Interviewer: The target is a bacterial winged helix-turn-helix transcriptional regulator: MVENKSPALDSVFHALSDGTRRAILERVLTRPATVGQLAEPFQMSLAAVAKHVVVLESAQLVNRTRQGRHTLVTARPDELKPAVDLLQYYATFWKRNLDSLEEFLLANERAKEQETNHSRAKRKPKKKGEKEDERE

The starting design is an 84-residue minibinder: SIEAYIEMVPEFKEILPQLAPVIEFKAGGDPELKRLWEEITEAADEVEERLERLREGEDDNEELLRIIYKLRSLIDMFLEIINQ

The two are predicted to dock like this:
């Protein structure tokens, strides 16, 4: 698990680690659905869908409510925000580290250029009374 | 130092797969986000390889800088997409 995750956030990542649960959540984000309505298109038993829904509910990504004899599943999209924020945090953190690495490498290139220029100066001592700056 | 950056890359590569469940959900069928995630992973692997070459004494700064620029650009695009 990623560092700095809270137990609640760990539950979200666990719930979304299964492709079927991701598909169920995506379907319910479009509109609420009963457990029966979810079971049909996934070709799963009611018990199998209910098990996935329990995991999603434990992560607070869905609510279950009674609707007569049926159980209605509704998404809680706002509960995804902390997980998206964590993605943004690590992406930004990594970018800052890459910036630092770039600066380190550029400093190395400048040091190599200064060392090379010093070696050239020693190999070709300046002649007395002559300074020409020709660029080709 | 180069040693500090060599230690940083495995840490980053360890974190990326742990973020995968939410990234895969946000991608959802968006092939652009999924491809971008894969390119980020590949570029991170290349950064690690080239840092090792640099530690072993190869003059690899130009190629490493190119990959860093690419990876930063990919991360910028990733950040724009997940903020929509």
């Amino acid at each position: 698990m990623v560092e700095n995750k809270s137990p609640a956030l760990d539950s979200v990542f666990h719930a979304l680690s299964d492709g079927t649960r991701r598909a169920i959540l995506e379907r319910v984000l479009t509109r609420p659905a009963t457990v029966g309505q979810l079971a049909e298109p996934f070709q799963m038993s009611l018990a199998a869908v209910a098990k996935h829904v329990v995991v999603l509910e434990s992560a607070q990504l869905v609510n279950r409510t009674r609707q007569g004899r049926h159980t209605l599943v509704t998404a809680r999209p706002d509960e995804l925000k902390p997980a998206v924020d964590l993605l943004q945090y690590y992406a930004t953190f990594w970018k800052r580290n890459l910036d630092s690495l770039e600066e380190f490498l550029l400093a190395n290139e400048r040091a190599k250029e200064q060392e090379t220029n010093h070696s050239r100066a020693k190999r070709k001592p300046k002649k007395k009374g002559e300074k020409e700056d020709e660029r080709e | 130092s180069i040693e500090a950056y060599i230690e940083m890359v495995p840490e980053f590569k360890e974190i990326l797969p742990q973020l995968a469940p939410v990234i895969e959900f946000k991608a959802g069928g968006d092939p652009e986000l999924k491809r971008l995630w894969e390119e980020i992973t590949e570029a991170a692997d290349e950064v690690e390889e080239r840092l090792e070459r640099l530690r072993e004494g190869e003059d690899d700064n130009e190629e490493l800088l190119r990959i860093i620029y690419k990876l930063r650009s990919l991360i910028d695009m990733f950040l724009e997409i997940i903020n929509q």

Where do they meet?

Designer: The binder's first and third helices cover a largely nonpolar, helical surface, including target Phe13, Leu87, Trp94 and Leu101. All structures and binding effects here are predictions, not laboratory measurements. Replaced positions are the binder's; their contact partners are the target's.

Interviewer: Take tyrosine 5 to leucine, glutamate 24 to tryptophan and leucine 51 to isoleucine. Tyr5 hydrogen-bonds to Ser100 and touches Leu101 and Phe104; Glu24 meets Arg22, and Leu51 meets Leu101.

Designer: This candidate is expected to hurt. Leu5 loses the hydrogen bonds and Phe104, while Trp24 finds no stable partner. Either loss could matter.

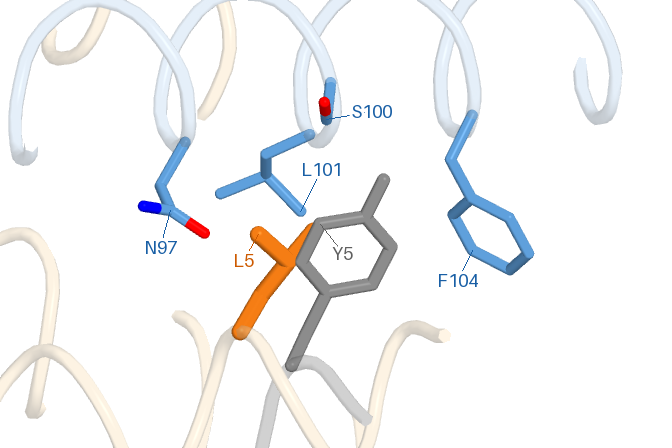
Tyrosine 5 to leucine near target Ser100, Leu101 and Phe104, with the old side chain gray, the new orange and target residues blue. Only one of the repeated predictions is pictured each time, with dashes for its possible hydrogen bonds; the text follows the consensus of the predictions, so the two can differ.

Interviewer: What about methionine 8 to alanine, glutamine 18 to methionine and leucine 71 to tryptophan? Met8 touches Trp94 and Asn97, Gln18 grazes Phe13, and Leu71 contacts Trp94 and Leu98.

Designer: The modelled interface deteriorates. Met18 gains Leu16 and Ser17, but Ala8 loses Asn97 and the binder shifts, perhaps to accommodate the bulky Trp71.

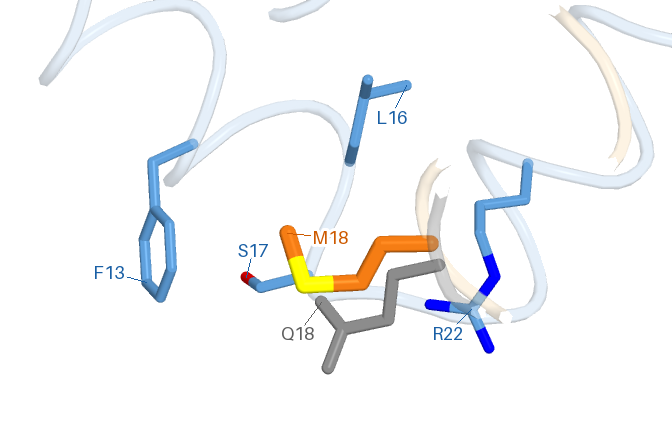
Glutamine 18 to methionine near target Phe13, Leu16 and Ser17, with the old binder overlaid on the new pose.

Interviewer: And asparagine 61 to valine with isoleucine 82 to leucine? Asn61 hydrogen-bonds to Glu109; Ile82 touches Leu87 and Gln88.

Designer: Predicted binding is essentially unchanged, so the parent stays. Val61 trades the bond for packing against Leu105, and Leu82 swaps Gln88 for Val84, plausibly even exchanges.

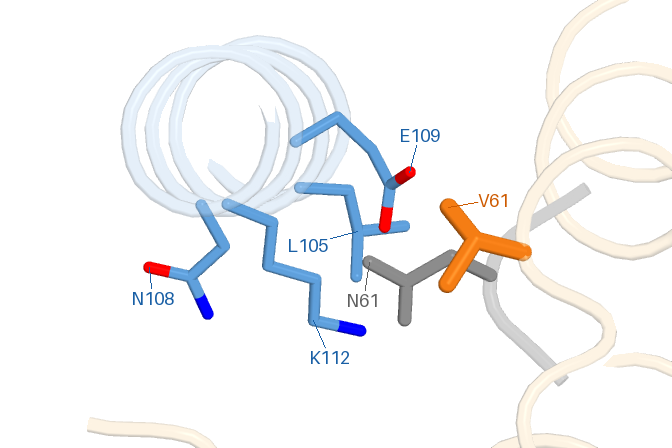
Asparagine 61 to valine beside target Leu105 and Glu109.

Interviewer: Consider phenylalanine 12 to isoleucine, valine 22 to leucine and glycine 28 to serine. Phe12 rests on Trp94, Val22 on Phe13, Ala83 and Leu87; Gly28 skims Glu26.

Designer: They are predicted to boost binding, and this becomes the parent. Ile12 adds Phe93, the longer Leu22 adds Leu16 and Val84, and Ser28 hydrogen-bonds to Glu26. Fuller nonpolar coverage may help, though the credit is shared.

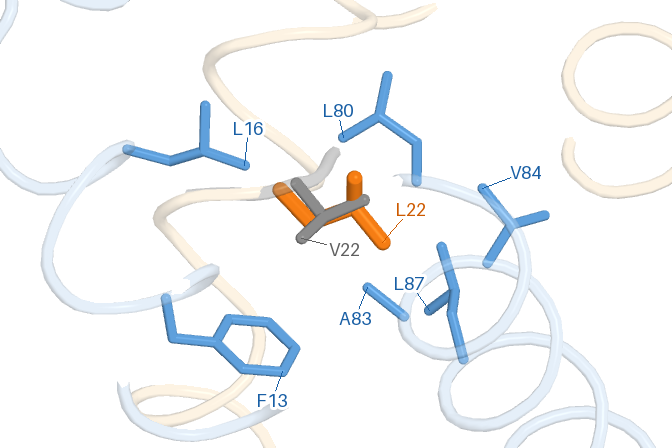
Valine 22 to leucine among target Phe13, Leu16, Val84 and Leu87.

Interviewer: Proline 21 to glutamate and leucine 64 to phenylalanine? Pro21 lies against Phe13, Leu16 and Ser17, Leu64 against Leu105.

Designer: The pair is expected to hurt. Glu21 forms a salt bridge with Arg22 and Phe64 reaches Leu101, but position 21 loses Phe13. Charge may suit that partly greasy patch poorly.

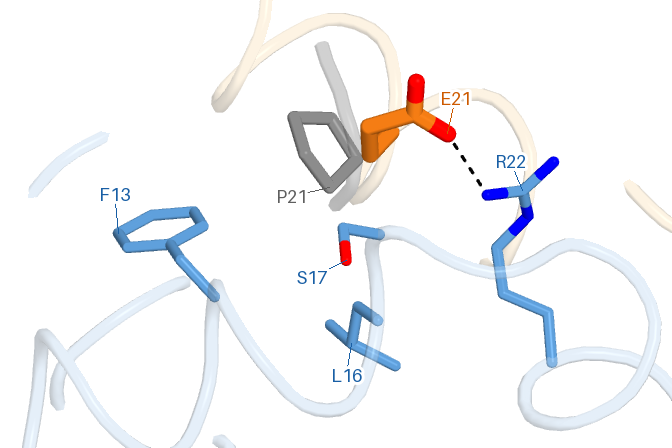
Proline 21 to glutamate near target Phe13, Leu16 and Arg22.

Interviewer: Now isoleucine 23 to valine, phenylalanine 25 to methionine and asparagine 83 to leucine. Ile23 touches Leu87, and Asn83 hydrogen-bonds to Gln88. Phe25 spans Leu16, Arg22, Leu25, Glu26, Leu29 and Leu80.

Designer: Predicted binding diminishes. Met25 keeps only Leu25, Leu29 and Leu80, Val23 hardly reaches Leu87, and Leu83 cannot make the hydrogen bond. All may contribute.

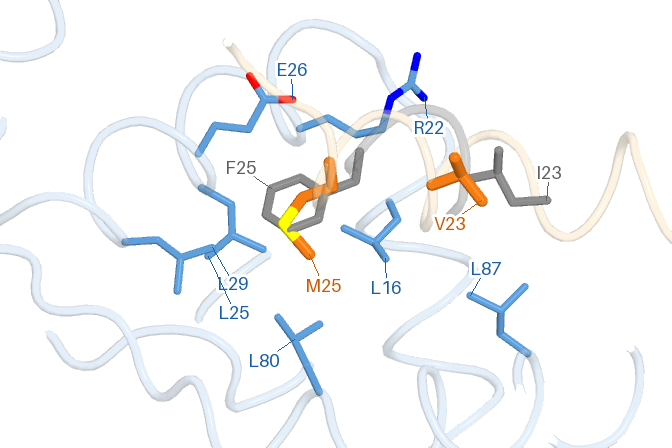
Phenylalanine 25 to methionine and isoleucine 23 to valine near target Leu25, Leu29 and Leu87.

Interviewer: How about isoleucine 68 to threonine, aspartate 76 to serine and asparagine 83 to alanine? Ile68 contacts Leu98 and Leu101, Asp76 pairs with Lys95, and Asn83 with Gln88.

Designer: The modelled interface deteriorates. Both polar links vanish, and Thr68 puts a hydroxyl against leucines, which is probably unfavorable.

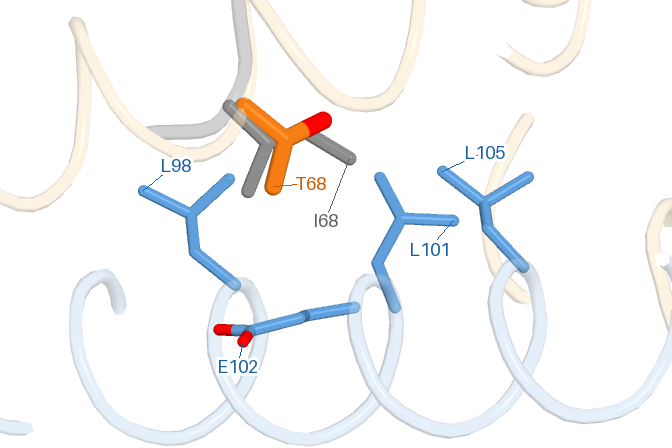
Isoleucine 68 to threonine beside target Leu98 and Leu101.

Interviewer: Proline 21 to phenylalanine, isoleucine 75 to phenylalanine and leucine 79 to phenylalanine? Pro21 meets Phe13, Leu16 and Ser17; Ile75 meets Trp94 and Lys95; Leu79 meets Gln88 and Ala91.

Designer: These are expected to hurt badly. The rings find extra partners, but Phe21 loses Phe13 and Ser17, and binder Leu22 leaves Val84 and Leu87. The bulk may disrupt close packing.

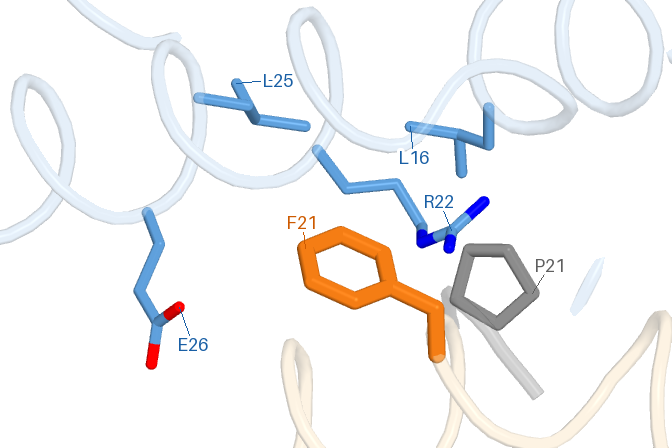
Proline 21 to phenylalanine near target Leu16 and Arg22, with the old binder overlaid on the new pose.

Interviewer: Take glutamate 24 to tyrosine, phenylalanine 25 to tryptophan and leucine 64 to methionine. Glu24 touches Arg22, Phe25 fills its leucine-lined pocket, and Leu64 touches Leu105.

Designer: Predicted binding diminishes sharply. Met64 holds Leu105, but Tyr24 has no lasting contact and Trp25 retains just Leu29 and Leu80. Tryptophan seems too large there.

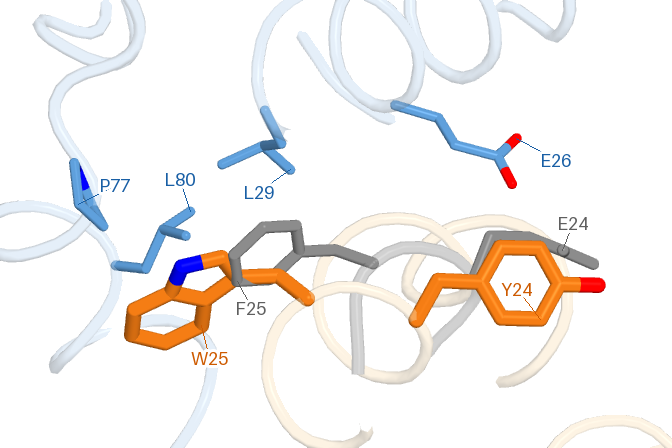
Phenylalanine 25 to tryptophan and glutamate 24 to tyrosine near target Glu26, Leu29 and Leu80, with the old binder overlaid on the new pose.

Interviewer: What of leucine 51 to phenylalanine and phenylalanine 78 to tyrosine? They sit against Leu101 and Leu87, respectively.

Designer: The modelled interface improves, making this the parent. Both keep their partners, so their contacts don't explain the gain. Elsewhere, binder Tyr5 leaves Ser100 for Asn97, binder Ile12 also reaches Asn97, and binder Met8 gains Phe93.

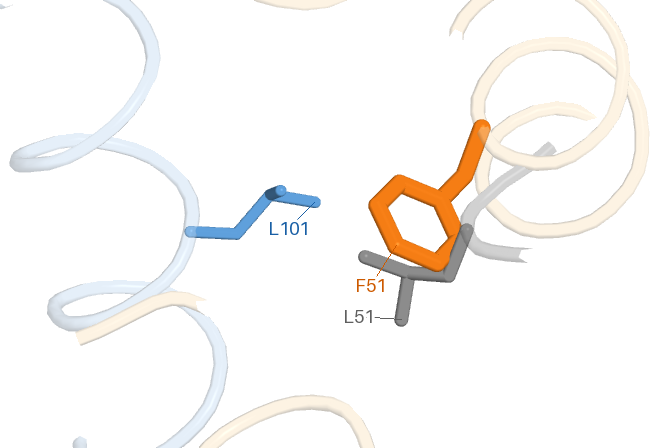
Leucine 51 to phenylalanine beside target Leu101.

Interviewer: Leucine 19 to phenylalanine, phenylalanine 25 to valine and isoleucine 82 to leucine? Leu19 contacts Phe13, Leu86, Leu87 and Tyr90, Phe25 occupies its pocket, and Ile82 touches Val84.

Designer: Together they are predicted to diminish binding. Phe19 keeps its partners and Leu82 adds Leu87, but Val25 loses Leu16, Leu29 and Leu80, probably leaving the pocket underfilled.

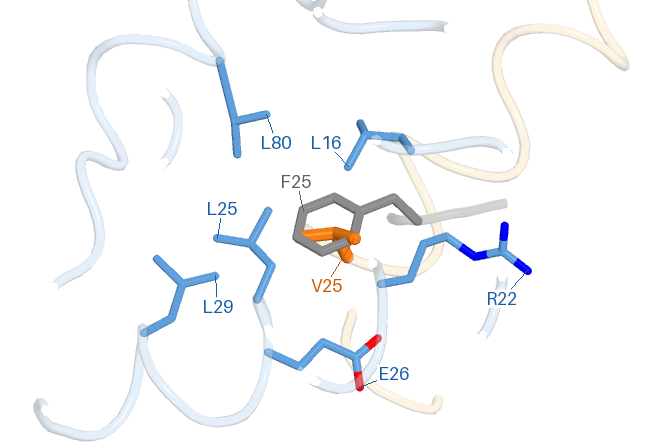
Phenylalanine 25 to valine among target Leu16, Leu25, Leu29 and Leu80.

Interviewer: And leucine 65 to isoleucine with leucine 79 to glutamine? Leu65 lies on Glu102, Leu105 and Leu106, Leu79 on Gln88 and Ala91.

Designer: The modelled interface deteriorates severely. Gln79 hydrogen-bonds to Gln88 and Lys95, while Ile65 loses Glu102. That loss may matter, but hardly explains so large a drop.

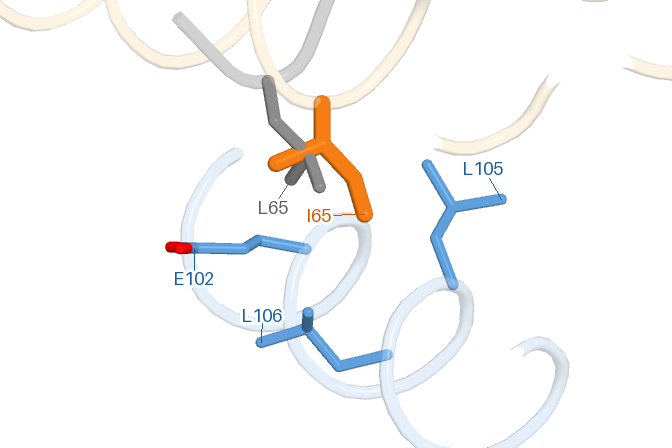
Leucine 65 to isoleucine near target Glu102, Leu105 and Leu106.

Interviewer: Suppose leucine 19 to phenylalanine accompanies leucine 79 to glutamine, at those same sites around Tyr90 and Ala91?

Designer: Predicted binding holds steady, and the parent stays. Phe19 preserves its contacts and Gln79 bonds as before. Both seem tolerated, which casts suspicion on Ile65 in the previous candidate.

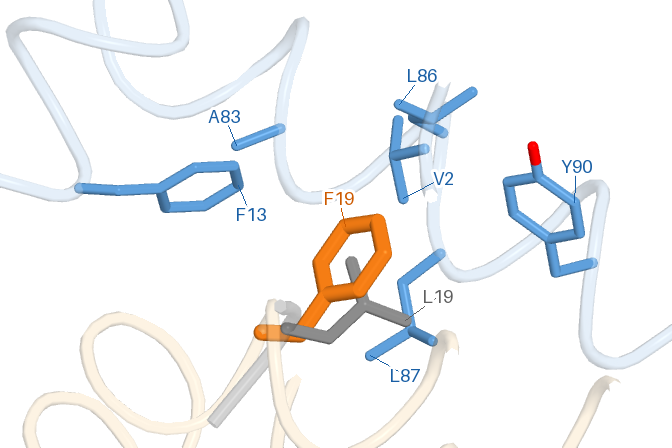
Leucine 19 to phenylalanine among target Phe13, Leu86, Leu87 and Tyr90.

Interviewer: Now isoleucine 15 to glutamate, aspartate 76 to serine and leucine 79 to glutamine. Ile15 touches Tyr90, Asp76 pairs with Lys95, and Leu79 touches Gln88 and Ala91.

Designer: This is expected to hurt. Glu15 hydrogen-bonds to Tyr90, Ser76 to Lys95, and Gln79 to Gln88, Thr92 and Lys95. Those bonds may not repay the lost salt bridge and the charge placed against a ring.

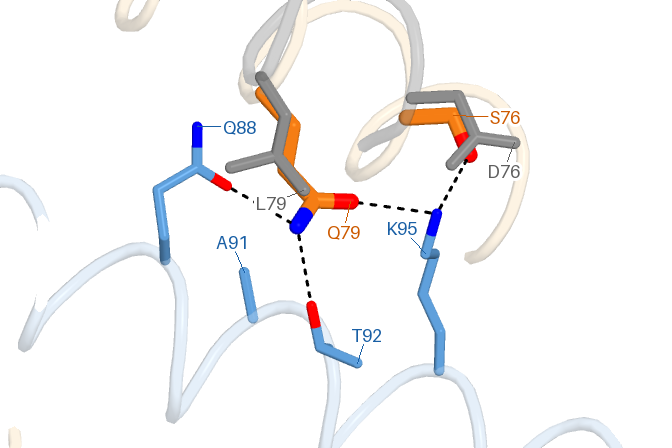
Leucine 79 to glutamine and aspartate 76 to serine near target Gln88, Thr92 and Lys95.

Interviewer: Leucine 65 to isoleucine, tyrosine 69 to arginine and leucine 79 to glutamine? Leu65 and Leu79 sit as before; Tyr69 hydrogen-bonds to Glu102.

Designer: The modelled interface is about level, so nothing carries forward. Arg69 forms a salt bridge with Glu102, which Ile65 now keeps touching, and Gln79 again hydrogen-bonds. Arginine apparently offsets the earlier penalty of the other two.

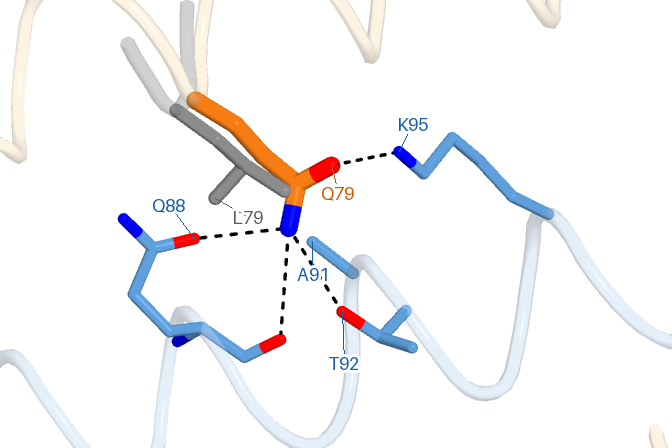
Leucine 79 to glutamine among target Gln88, Ala91, Thr92 and Lys95.

Interviewer: Consider leucine 65 to glutamate and isoleucine 68 to leucine. Leu65 covers Glu102, Leu105 and Leu106; Ile68 touches Leu101.

Designer: They are predicted to diminish binding greatly. Leu68 adds Leu98, but Glu65 keeps only Leu105 and approaches Glu109, suggesting repulsion on top of lost packing.

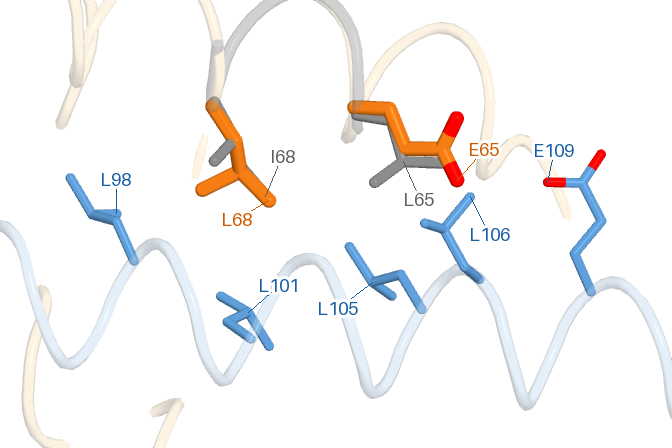
Leucine 65 to glutamate and isoleucine 68 to leucine near target Leu101, Leu105 and Glu109, with the old binder overlaid on the new pose.

Interviewer: Isoleucine 12 to valine, lysine 26 to phenylalanine and aspartate 76 to leucine? Ile12 contacts Phe93, Trp94 and Asn97, Lys26 brushes Val84, and Asp76 pairs with Lys95.

Designer: A steep deterioration is predicted. Phe26 settles on Val84 and Leu87, but that seemingly cannot offset Val12 keeping only Trp94 and Leu76 forfeiting the salt bridge.

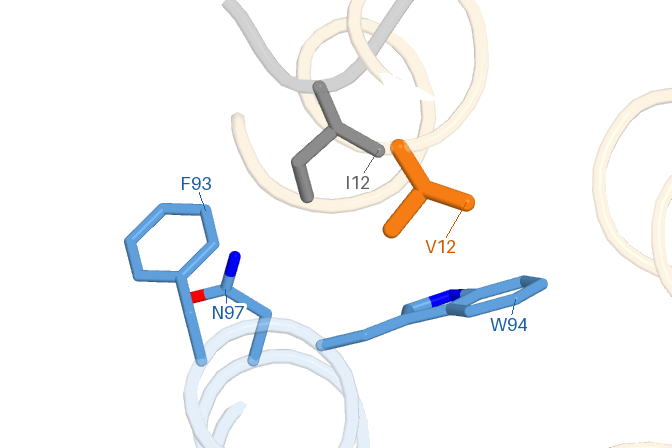
Isoleucine 12 to valine near target Phe93, Trp94 and Asn97.

Interviewer: What about glutamine 18 to glutamate, phenylalanine 25 to valine and asparagine 61 to valine? Gln18 grazes Phe13, Phe25 fills its pocket, and Asn61 hydrogen-bonds to Glu109 and the Leu105 backbone.

Designer: These are expected to hurt considerably. Glu18 bonds to Tyr90, but Val61 loses its hydrogen bonds and Val25 loses Glu26, Leu29 and Leu80. Since Val61 seemed tolerated earlier, the underfilled pocket is a likelier cause.

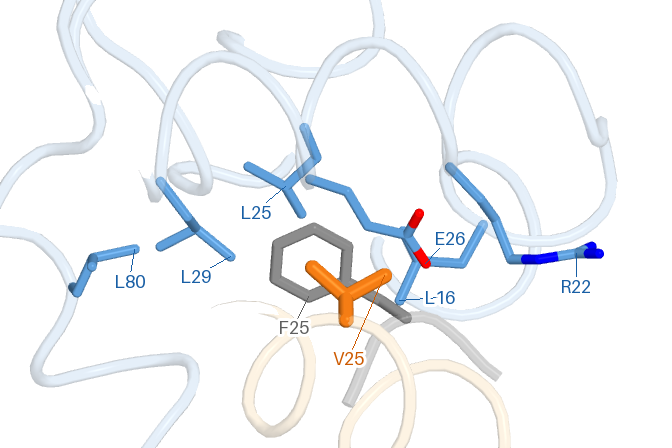
Phenylalanine 25 to valine near target Glu26, Leu29 and Leu80.

Interviewer: Which design comes out best?

Designer: The one carrying Ile12, Leu22, Ser28, Phe51 and Tyr78, whose confidently modelled interface is far better than the start's: SIEAYIEMVPEIKEILPQLAPLIEFKASGDPELKRLWEEITEAADEVEERFERLREGEDDNEELLRIIYKLRSLIDMYLEIINQ

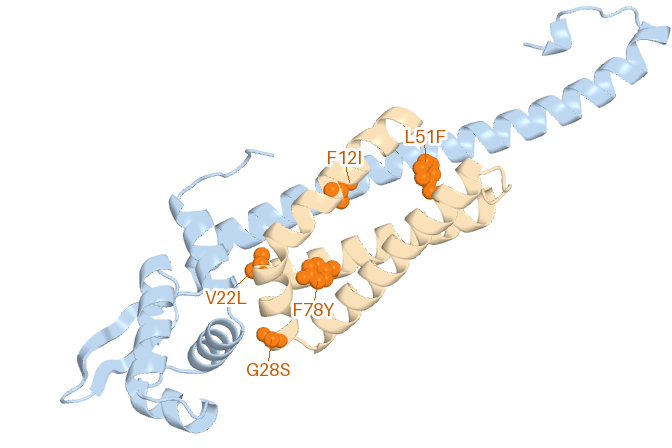
The final complex, with the target pale blue, the binder pale orange and changed side chains as orange spheres.

Interviewer: So what does this target want?

Designer: The predictions favor phenylalanine at binder position 25, in the pocket lined by target Leu16, Leu25, Leu29 and Leu80; every candidate replacing it fares worse. They favor medium-sized nonpolar side chains too: binder Ile12 on target Phe93 and Trp94, binder Leu19 and Leu22 around target Leu87, and binder Leu65 and Ile68 along target Leu101 to Leu106. Binder Phe51 and Tyr78 help as a pair.

They also favor keeping binder Pro21 and the salt bridge from binder Asp76 to target Lys95. They discourage crowding in several rings at once, charging nonpolar patches, or placing an acid at binder position 65, near target Glu109. Most replacements come in groups, so these single-position preferences remain inferences.